Interviewer: What surface does this nanobody cover on its target, a helicase-associated domain-containing protein from Sinomonas?

Target: MDEVMRQRMAREITGLPEPKQPEDQFARILHALADFHERHDRVPEWNAEEASESWLGAWLEAQRAAERSGTLPESRSRMIEEILGAHWA

Starting nanobody: QVQLQESGGGLVQPGGSLTLSCAASGYTEDTVAEGWFRQAPGKENEGVAAIIWDDGATTYADSVKGRFTISRDNAKDTVYLRMNSLKPEDTAIYYCASFEISDSSARGPAYWGQGTQVTVSS

Folding the sequences together gives this model.
């Protein structure tokens, strides 16, 4: 049973609000980043030839910009740090 | 299936402005980002600007920072690239792109428009 289904079942039993869709998207992209990093031992590059790498690179650059400006939530910053290390931004 | 159609390209003088539009259809819950890429004759494809759906975060290539602005109108499913202070080196075919991530895949497909030509020439 996937996490989305489990959360829906718990919501039906408890009446708690469903998690926001953006948090699900962040987790999915973070999984793709972790997979890339484990396979390549580097970060994805925005101007890569392969489109999926280019997109992950653009996403990472947007997260770096948010971290430097102080607008990236601490929880998201820690999740990226767990994958890429303390100096990821 | 996501379908993307660019418009707004054309011929403009150096220092001029253009706004590109990308009309989209077929977005799903898995769509996570949109962006603009460009390819000049004899050059590699390069990313220009991207916008992330969940928080609206943006990023830009160094060569366009301060001159280009990406934005999204959610009500119209349209992404814009406002280009100011255009230079001859901005001459390229500009492509709109979108990306999906699904629960069953760590990597999602990318979708591309057909491109629109921007020519900056005196």
């Amino acid at each position: 049973m996937d996490e989305v289904m489990r959360q829906r079942m718990a919501r039906e039993i408890t009446g708690l609000p469903e998690p926001k869709q953006p948090e699900d998207q962040f987790a999915r992209i973070l999984h793709a980043l972790a997979d890339f990093h484990e396979r390549h031992d580097r970060v994805p590059e925005w101007n890569a030839e392969e489109a999926s790498e280019s997109w992950l690179g653009a996403w990472l650059e947007a997260q770096r910009a948010a971290e430097r400006s102080g607008t990236l939530p601490e929880s998201r910053s820690r999740m990226i740090e767990e994958i890429l290390g303390a100096h990821w931004a | 299936q996501v379908q993307l159609q660019e418009s707004g390209g054309g011929l403009v003088q150096p220092g001029g402005s253009l706004t590109l539009s990308c009309a989209a259809s077929g977005y799903t819950e898995d769509t996570v980002a949109e962006g603009w890429f460009r390819q000049a004759p004899g050059k590699e494809n390069e990313g220009v600007a991207a916008i992330i759906w969940d928080d609206g975060a943006t990023t830009y290539a160094d060569s366009v920072k301060g001159r280009f602005t990406i934005s999204r109108d959610n009500a119209k499913d349209t992404v814009y690239l406002r280009m100011n202070s255009l230079k001859p080196e901005d001459t390229a075919i500009y492509y709109c792109a979108s990306f999906e991530i699904s629960d069953s895949s760590a990597r999602g497909p990318a979708y591309w428009g057909q491109g629109t030509q921007v020519t900056v020439s005196s």

Designer: A mostly helical face, with target Trp46, Trp55 and Trp59 flanked by charged residues. Numbering is sequential along each chain. All structures and binding effects here are computed, with none tested experimentally.

Interviewer: Binder Val32 in CDR1 touches target Gln25, Ile29 and Trp55; binder Thr59 in CDR2 touches target Trp46, Ala58, Glu61 and Ala62. Do V32I and T59S make a better or worse binder?

Designer: Neither; predicted binding is comparable, so the start remains the working design. Of those target partners, Ile32 keeps only Ile29, while Ser59 loses Trp46 but hydrogen-bonds to Ala58's backbone, perhaps compensating.

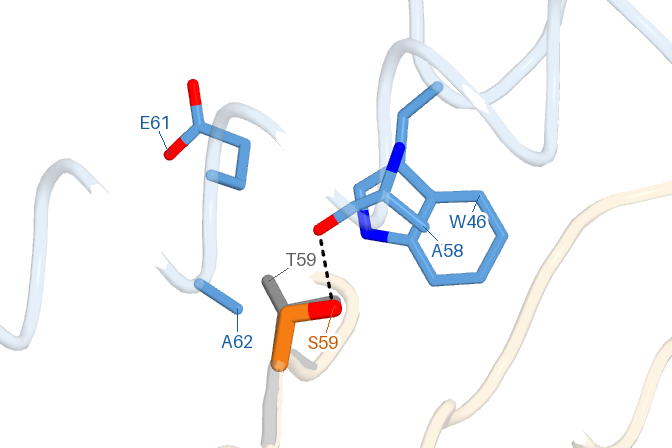
T59S, old side chain gray and new orange, with target Trp46, Ala58, Glu61 and Ala62 in blue. Dashes in these pictures mark polar contacts in a single prediction; some don't hold up in repeat predictions, and the text doesn't count them.

Interviewer: Binder Ala33 in CDR1 and Phe99 in CDR3 both meet target Trp55. Rate A33L with F99Y.

Designer: Highly beneficial, the predictions say; this becomes the working design. Both still meet Trp55, and binder Ala106 gains packing and a backbone hydrogen bond there. Larger side chains may enclose the ring better, though neither swap earns separate credit.

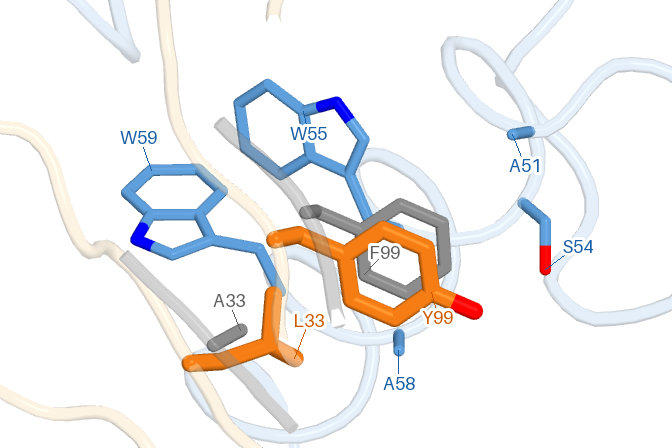
A33L and F99Y with target Trp55, Ala58 and Trp59.

Interviewer: Binder Leu33 contacts target Trp55, and CDR3's Asp103 grazes target Arg28. Characterise L33N with D103Y.

Designer: Severely impaired predicted binding. The pose shifts, Asn33 has no steady partner, and Tyr103 reaches target Met1. Putting a polar amide beside the tryptophan may be responsible, but the swaps aren't separated.

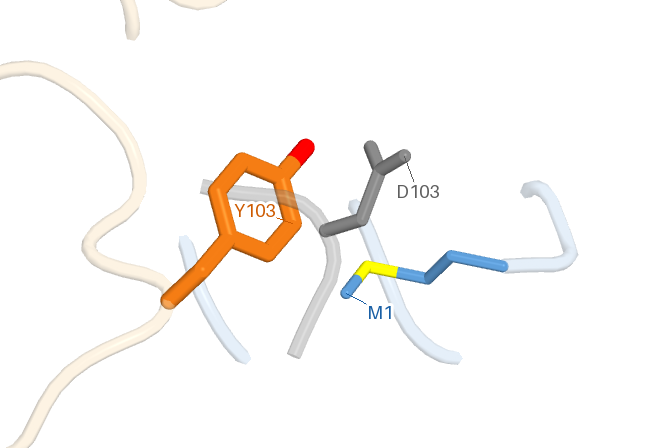
D103Y with target Met1.

Interviewer: Back on the working design, Val32 touches target Gln25, Ile29 and Trp55. Should V32Q enhance or reduce affinity?

Designer: It is expected to reduce it sharply. Gln32 loses Trp55, and binder Thr31 and Ala106 lose backbone hydrogen bonds. The isoleucine variant also loses that ring contact yet holds up, so polarity is the likelier problem.

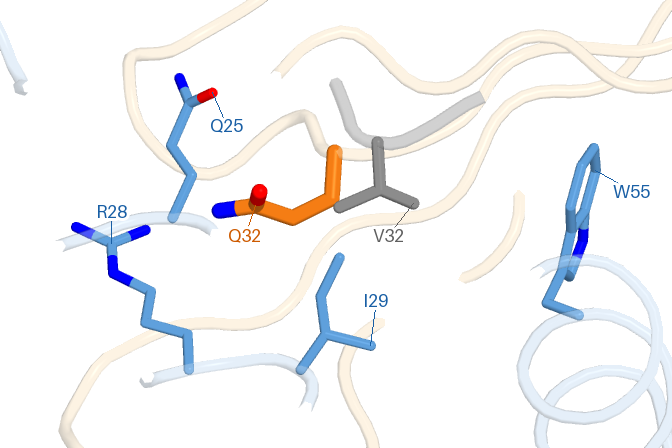
V32Q with target Gln25, Arg28, Ile29 and Trp55.

Interviewer: CDR3's Ala110 brushes target Ala51. How does A110D affect the bound state?

Designer: The modelled complex is greatly destabilised. Asp110 finds no steady partner and other contacts persist, so they don't explain the drop.

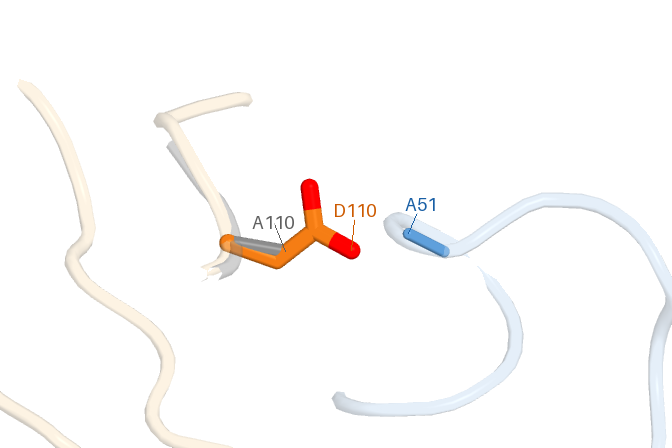
A110D with target Ala51.

Interviewer: Binder Asp103 and Ser104 lightly touch target Arg28 and His31, respectively. Do D103E and S104T make it stick better?

Designer: No, predicted binding is much worse. Glu103 still grazes Arg28, and Thr104 has no lasting contact. Such small differences leave the loss unexplained.

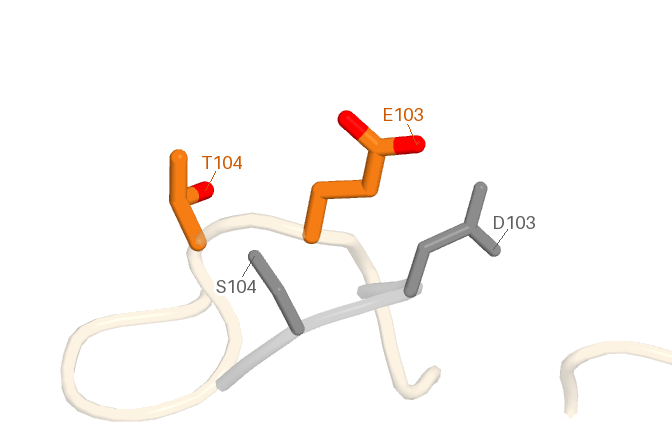
D103E and S104T, with no target residue close enough to draw.

Interviewer: CDR2's Ile52 rests against target Trp59 and Ala62. Better or worse with I52V?

Designer: A better binder, by prediction, and the new working design. Val52 keeps Trp59, while binder Leu33 moves from target Trp55 to Ala58 and Trp59. Trimming one carbon may give the leucine room to settle.

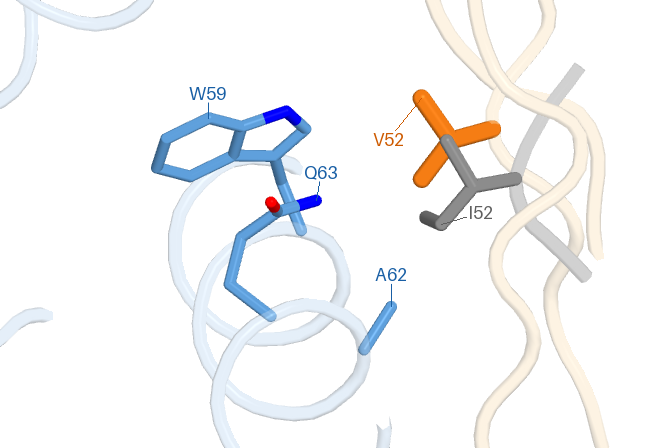
I52V with target Trp59, Ala62 and Gln63.

Interviewer: CDR1's Glu29 and CDR2's Asp55 form salt bridges with target Lys20 and Arg76, respectively. Rate E29W with D55Y.

Designer: Very harmful, as computed. Trp29 lies against Lys20, and Tyr55 against target Pro73 and Arg76, but both bridges vanish. Aromatic packing apparently can't replace the charge pairing.

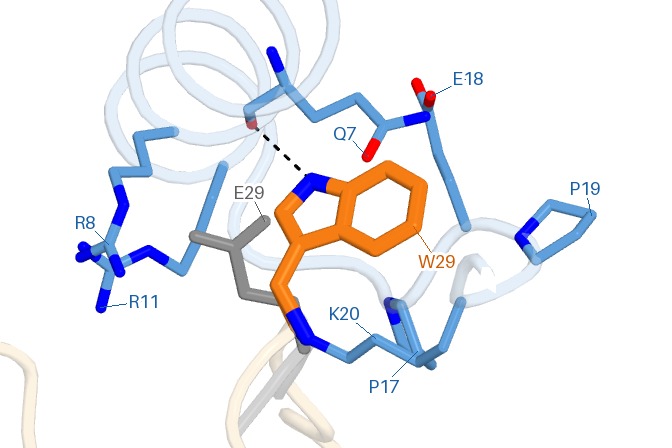
E29W with target residues including Pro17, Glu18, Pro19 and Lys20.

Interviewer: CDR2's Thr58 skims target Ala62 and Ala65. What is the outcome of T58G?

Designer: Impaired binding is predicted. Gly58 still skims both, but binder Phe37 loses target Trp46 and binder Asp54 loses target Gln25. Glycine may loosen the supporting backbone.

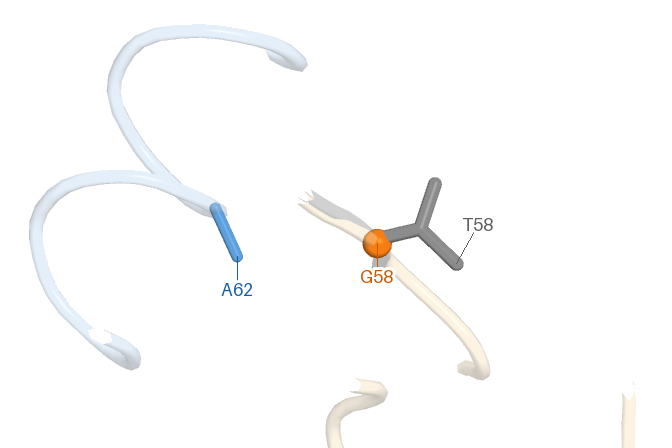
T58G with target Ala62.

Interviewer: CDR1's Tyr27 has no consistent target contact. Is Y27Q affinity-enhancing or reducing?

Designer: Expected to be enhancing, so it joins the working design. Gln27 has no steady partner either. Binder Asp103 replaces Ile101 in backbone hydrogen bonding to target Arg28, and binder Asp54 loses its bridge to target Arg76. The benefit seems indirect, with no clear cause in the contacts.

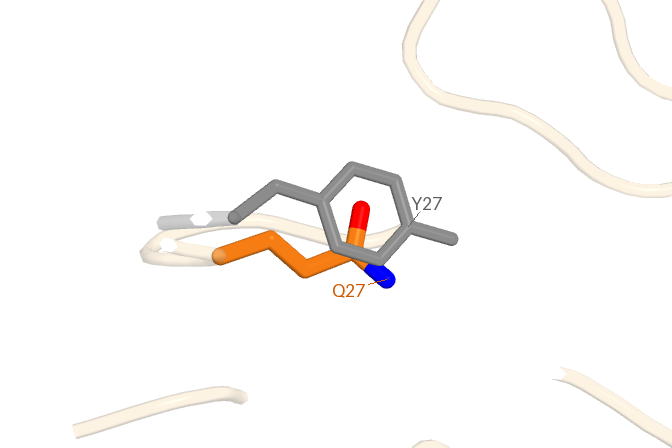
Y27Q, with no target residue near enough to show.

Interviewer: In CDR3, Ile101 sits against target Arg28, Ile29 and Trp55, and Ser105 brushes target Ala32. What do I101A and S105E do to the bound state?

Designer: They are predicted to destabilise it. Ala101 keeps Trp55 and makes a backbone hydrogen bond with Arg28 but loses Ile29, while Glu105 approaches target Asp35. Reduced packing and charge repulsion could both contribute.

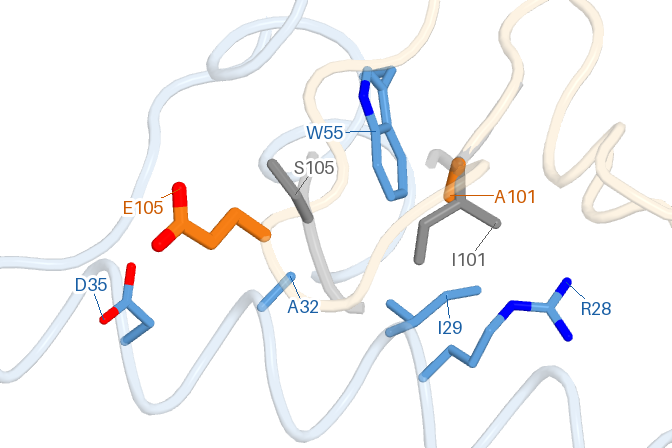
I101A and S105E with target Arg28, Ile29, Asp35 and Trp55.

Interviewer: Binder Glu29 now simply leans on target Lys20. Does E29K tighten binding?

Designer: No, predicted binding stays about level, and the working design keeps glutamate. Lys29 trades that contact for a backbone hydrogen bond to target Gln25, suggesting its charge isn't essential.

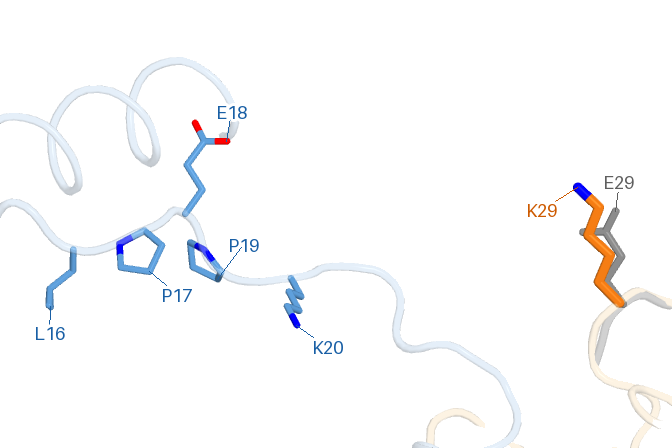
E29K with target Glu18, Pro19 and Lys20.

Interviewer: CDR1's Asp30 forms salt bridges with target Lys20 and Arg28. Is the D30F variant better or worse?

Designer: A worse binder, as modelled. Phe30 only grazes Arg28, and both bridges go. Those two positive side chains probably favor an acidic partner.

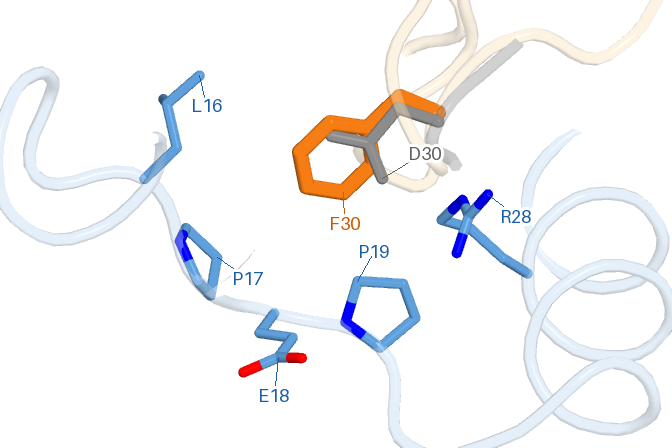
D30F with target Leu16, Pro19 and Arg28.

Interviewer: Binder Val32 meets target Gln25, Ile29 and Trp55; binder Ala106 meets target Ser52 and Trp55, with a backbone hydrogen bond to the latter. Rate V32Q with A106L.

Designer: Very harmful, according to the prediction. Both positions lose Trp55, and Leu106 instead touches target His31, Ala32 and Asp35. V32Q alone already does great damage, so leucine's share is unclear.

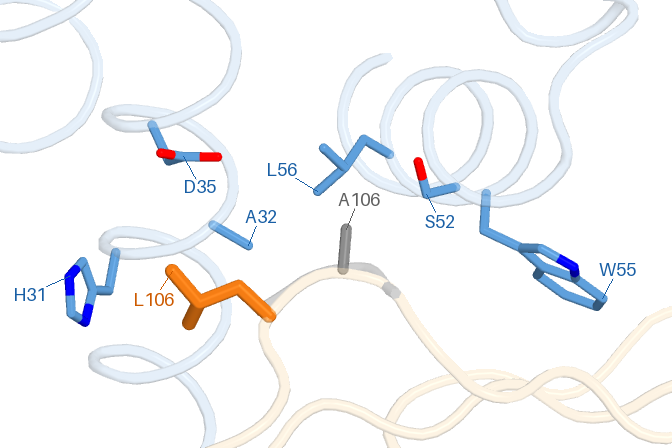
A106L with target His31, Ala32, Asp35, Ser52 and Trp55.

Interviewer: CDR2's Ala57 contacts target Ala62. Characterise A57E.

Designer: Computed binding is impaired. Glu57 touches target Ala66 instead and gains no salt bridge. A long, charged side chain probably suits this alanine patch poorly.

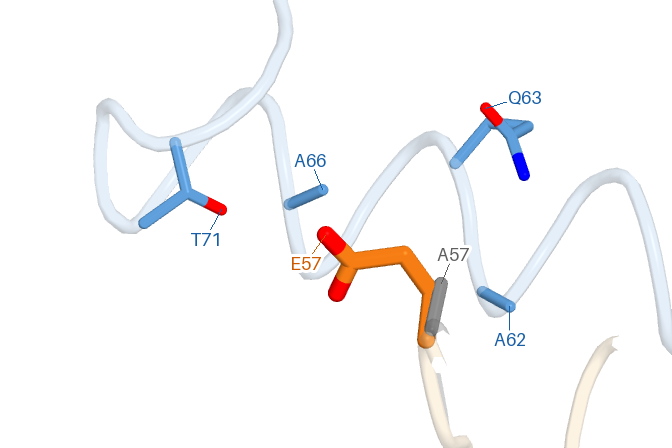
A57E with target Ala62, Gln63, Ala66 and Thr71.

Interviewer: Binder Thr59 touches target Trp46, Glu61 and Ala62, and Val32 still meets target Gln25, Ile29 and Trp55. Should V32Q with T59L raise or lower affinity?

Designer: It is expected to lower it greatly. No reliable binding arrangement emerges, so there are no contacts to interpret, and V32Q might account for the loss by itself.

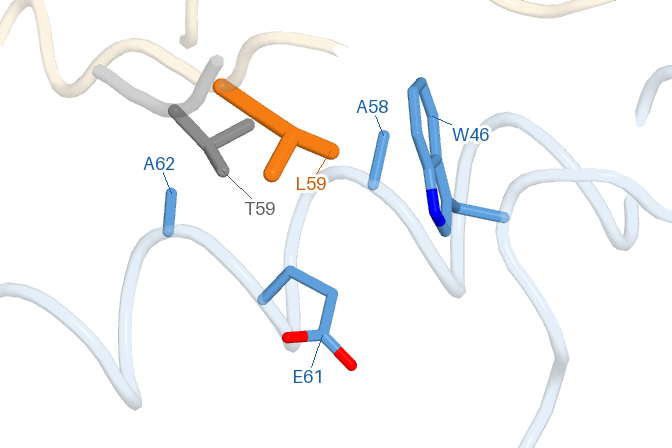
T59L with target Trp46, Ala58, Glu61 and Ala62.

Interviewer: CDR2's Trp53 just reaches target Gln25. How does the bound state fare with W53G?

Designer: It is destabilised in the prediction. Gly53 still brushes Gln25, but binder Glu29 loses target Lys20 and binder Ala106 loses target Ser52. The large ring may help brace the binder's loops.

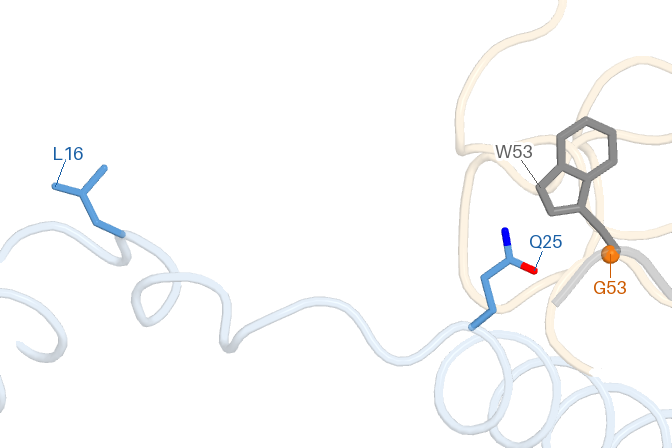
W53G with target Leu16 and Gln25.

Interviewer: Which design comes out best overall?

Designer: The one carrying Y27Q, A33L, I52V and F99Y. It is predicted to bind far better than the start, with a confidently modelled interface.

Its sequence: QVQLQESGGGLVQPGGSLTLSCAASGQTEDTVLEGWFRQAPGKENEGVAAIVWDDGATTYADSVKGRFTISRDNAKDTVYLRMNSLKPEDTAIYYCASYEISDSSARGPAYWGQGTQVTVSS

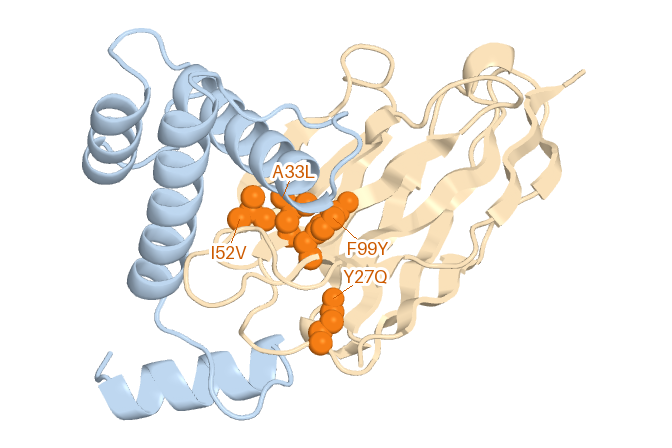
The final complex, target pale blue and binder pale orange, with side chains changed from the start as orange spheres.

Interviewer: What does this target want from a binder?

Designer: The predictions favor close hydrophobic packing around its tryptophans. Binder Val32, Tyr99, Ile101 and Ala106 surround target Trp55, binder Leu33 and the compact Val52 cover target Trp59, and binder Phe37 and Thr59 meet target Trp46. Around that core they favor acidic partners for basic residues: binder Asp30 for target Lys20 and Arg28, and probably binder Asp55 for target Arg76.

On the binder, they disfavor glutamine at 32, possibly a polar residue at 33, acids at 57 and 110, and aromatics in place of salt bridges. They also disfavor glycine at 53 and 58, where side chains that hardly reach the target still appear to matter.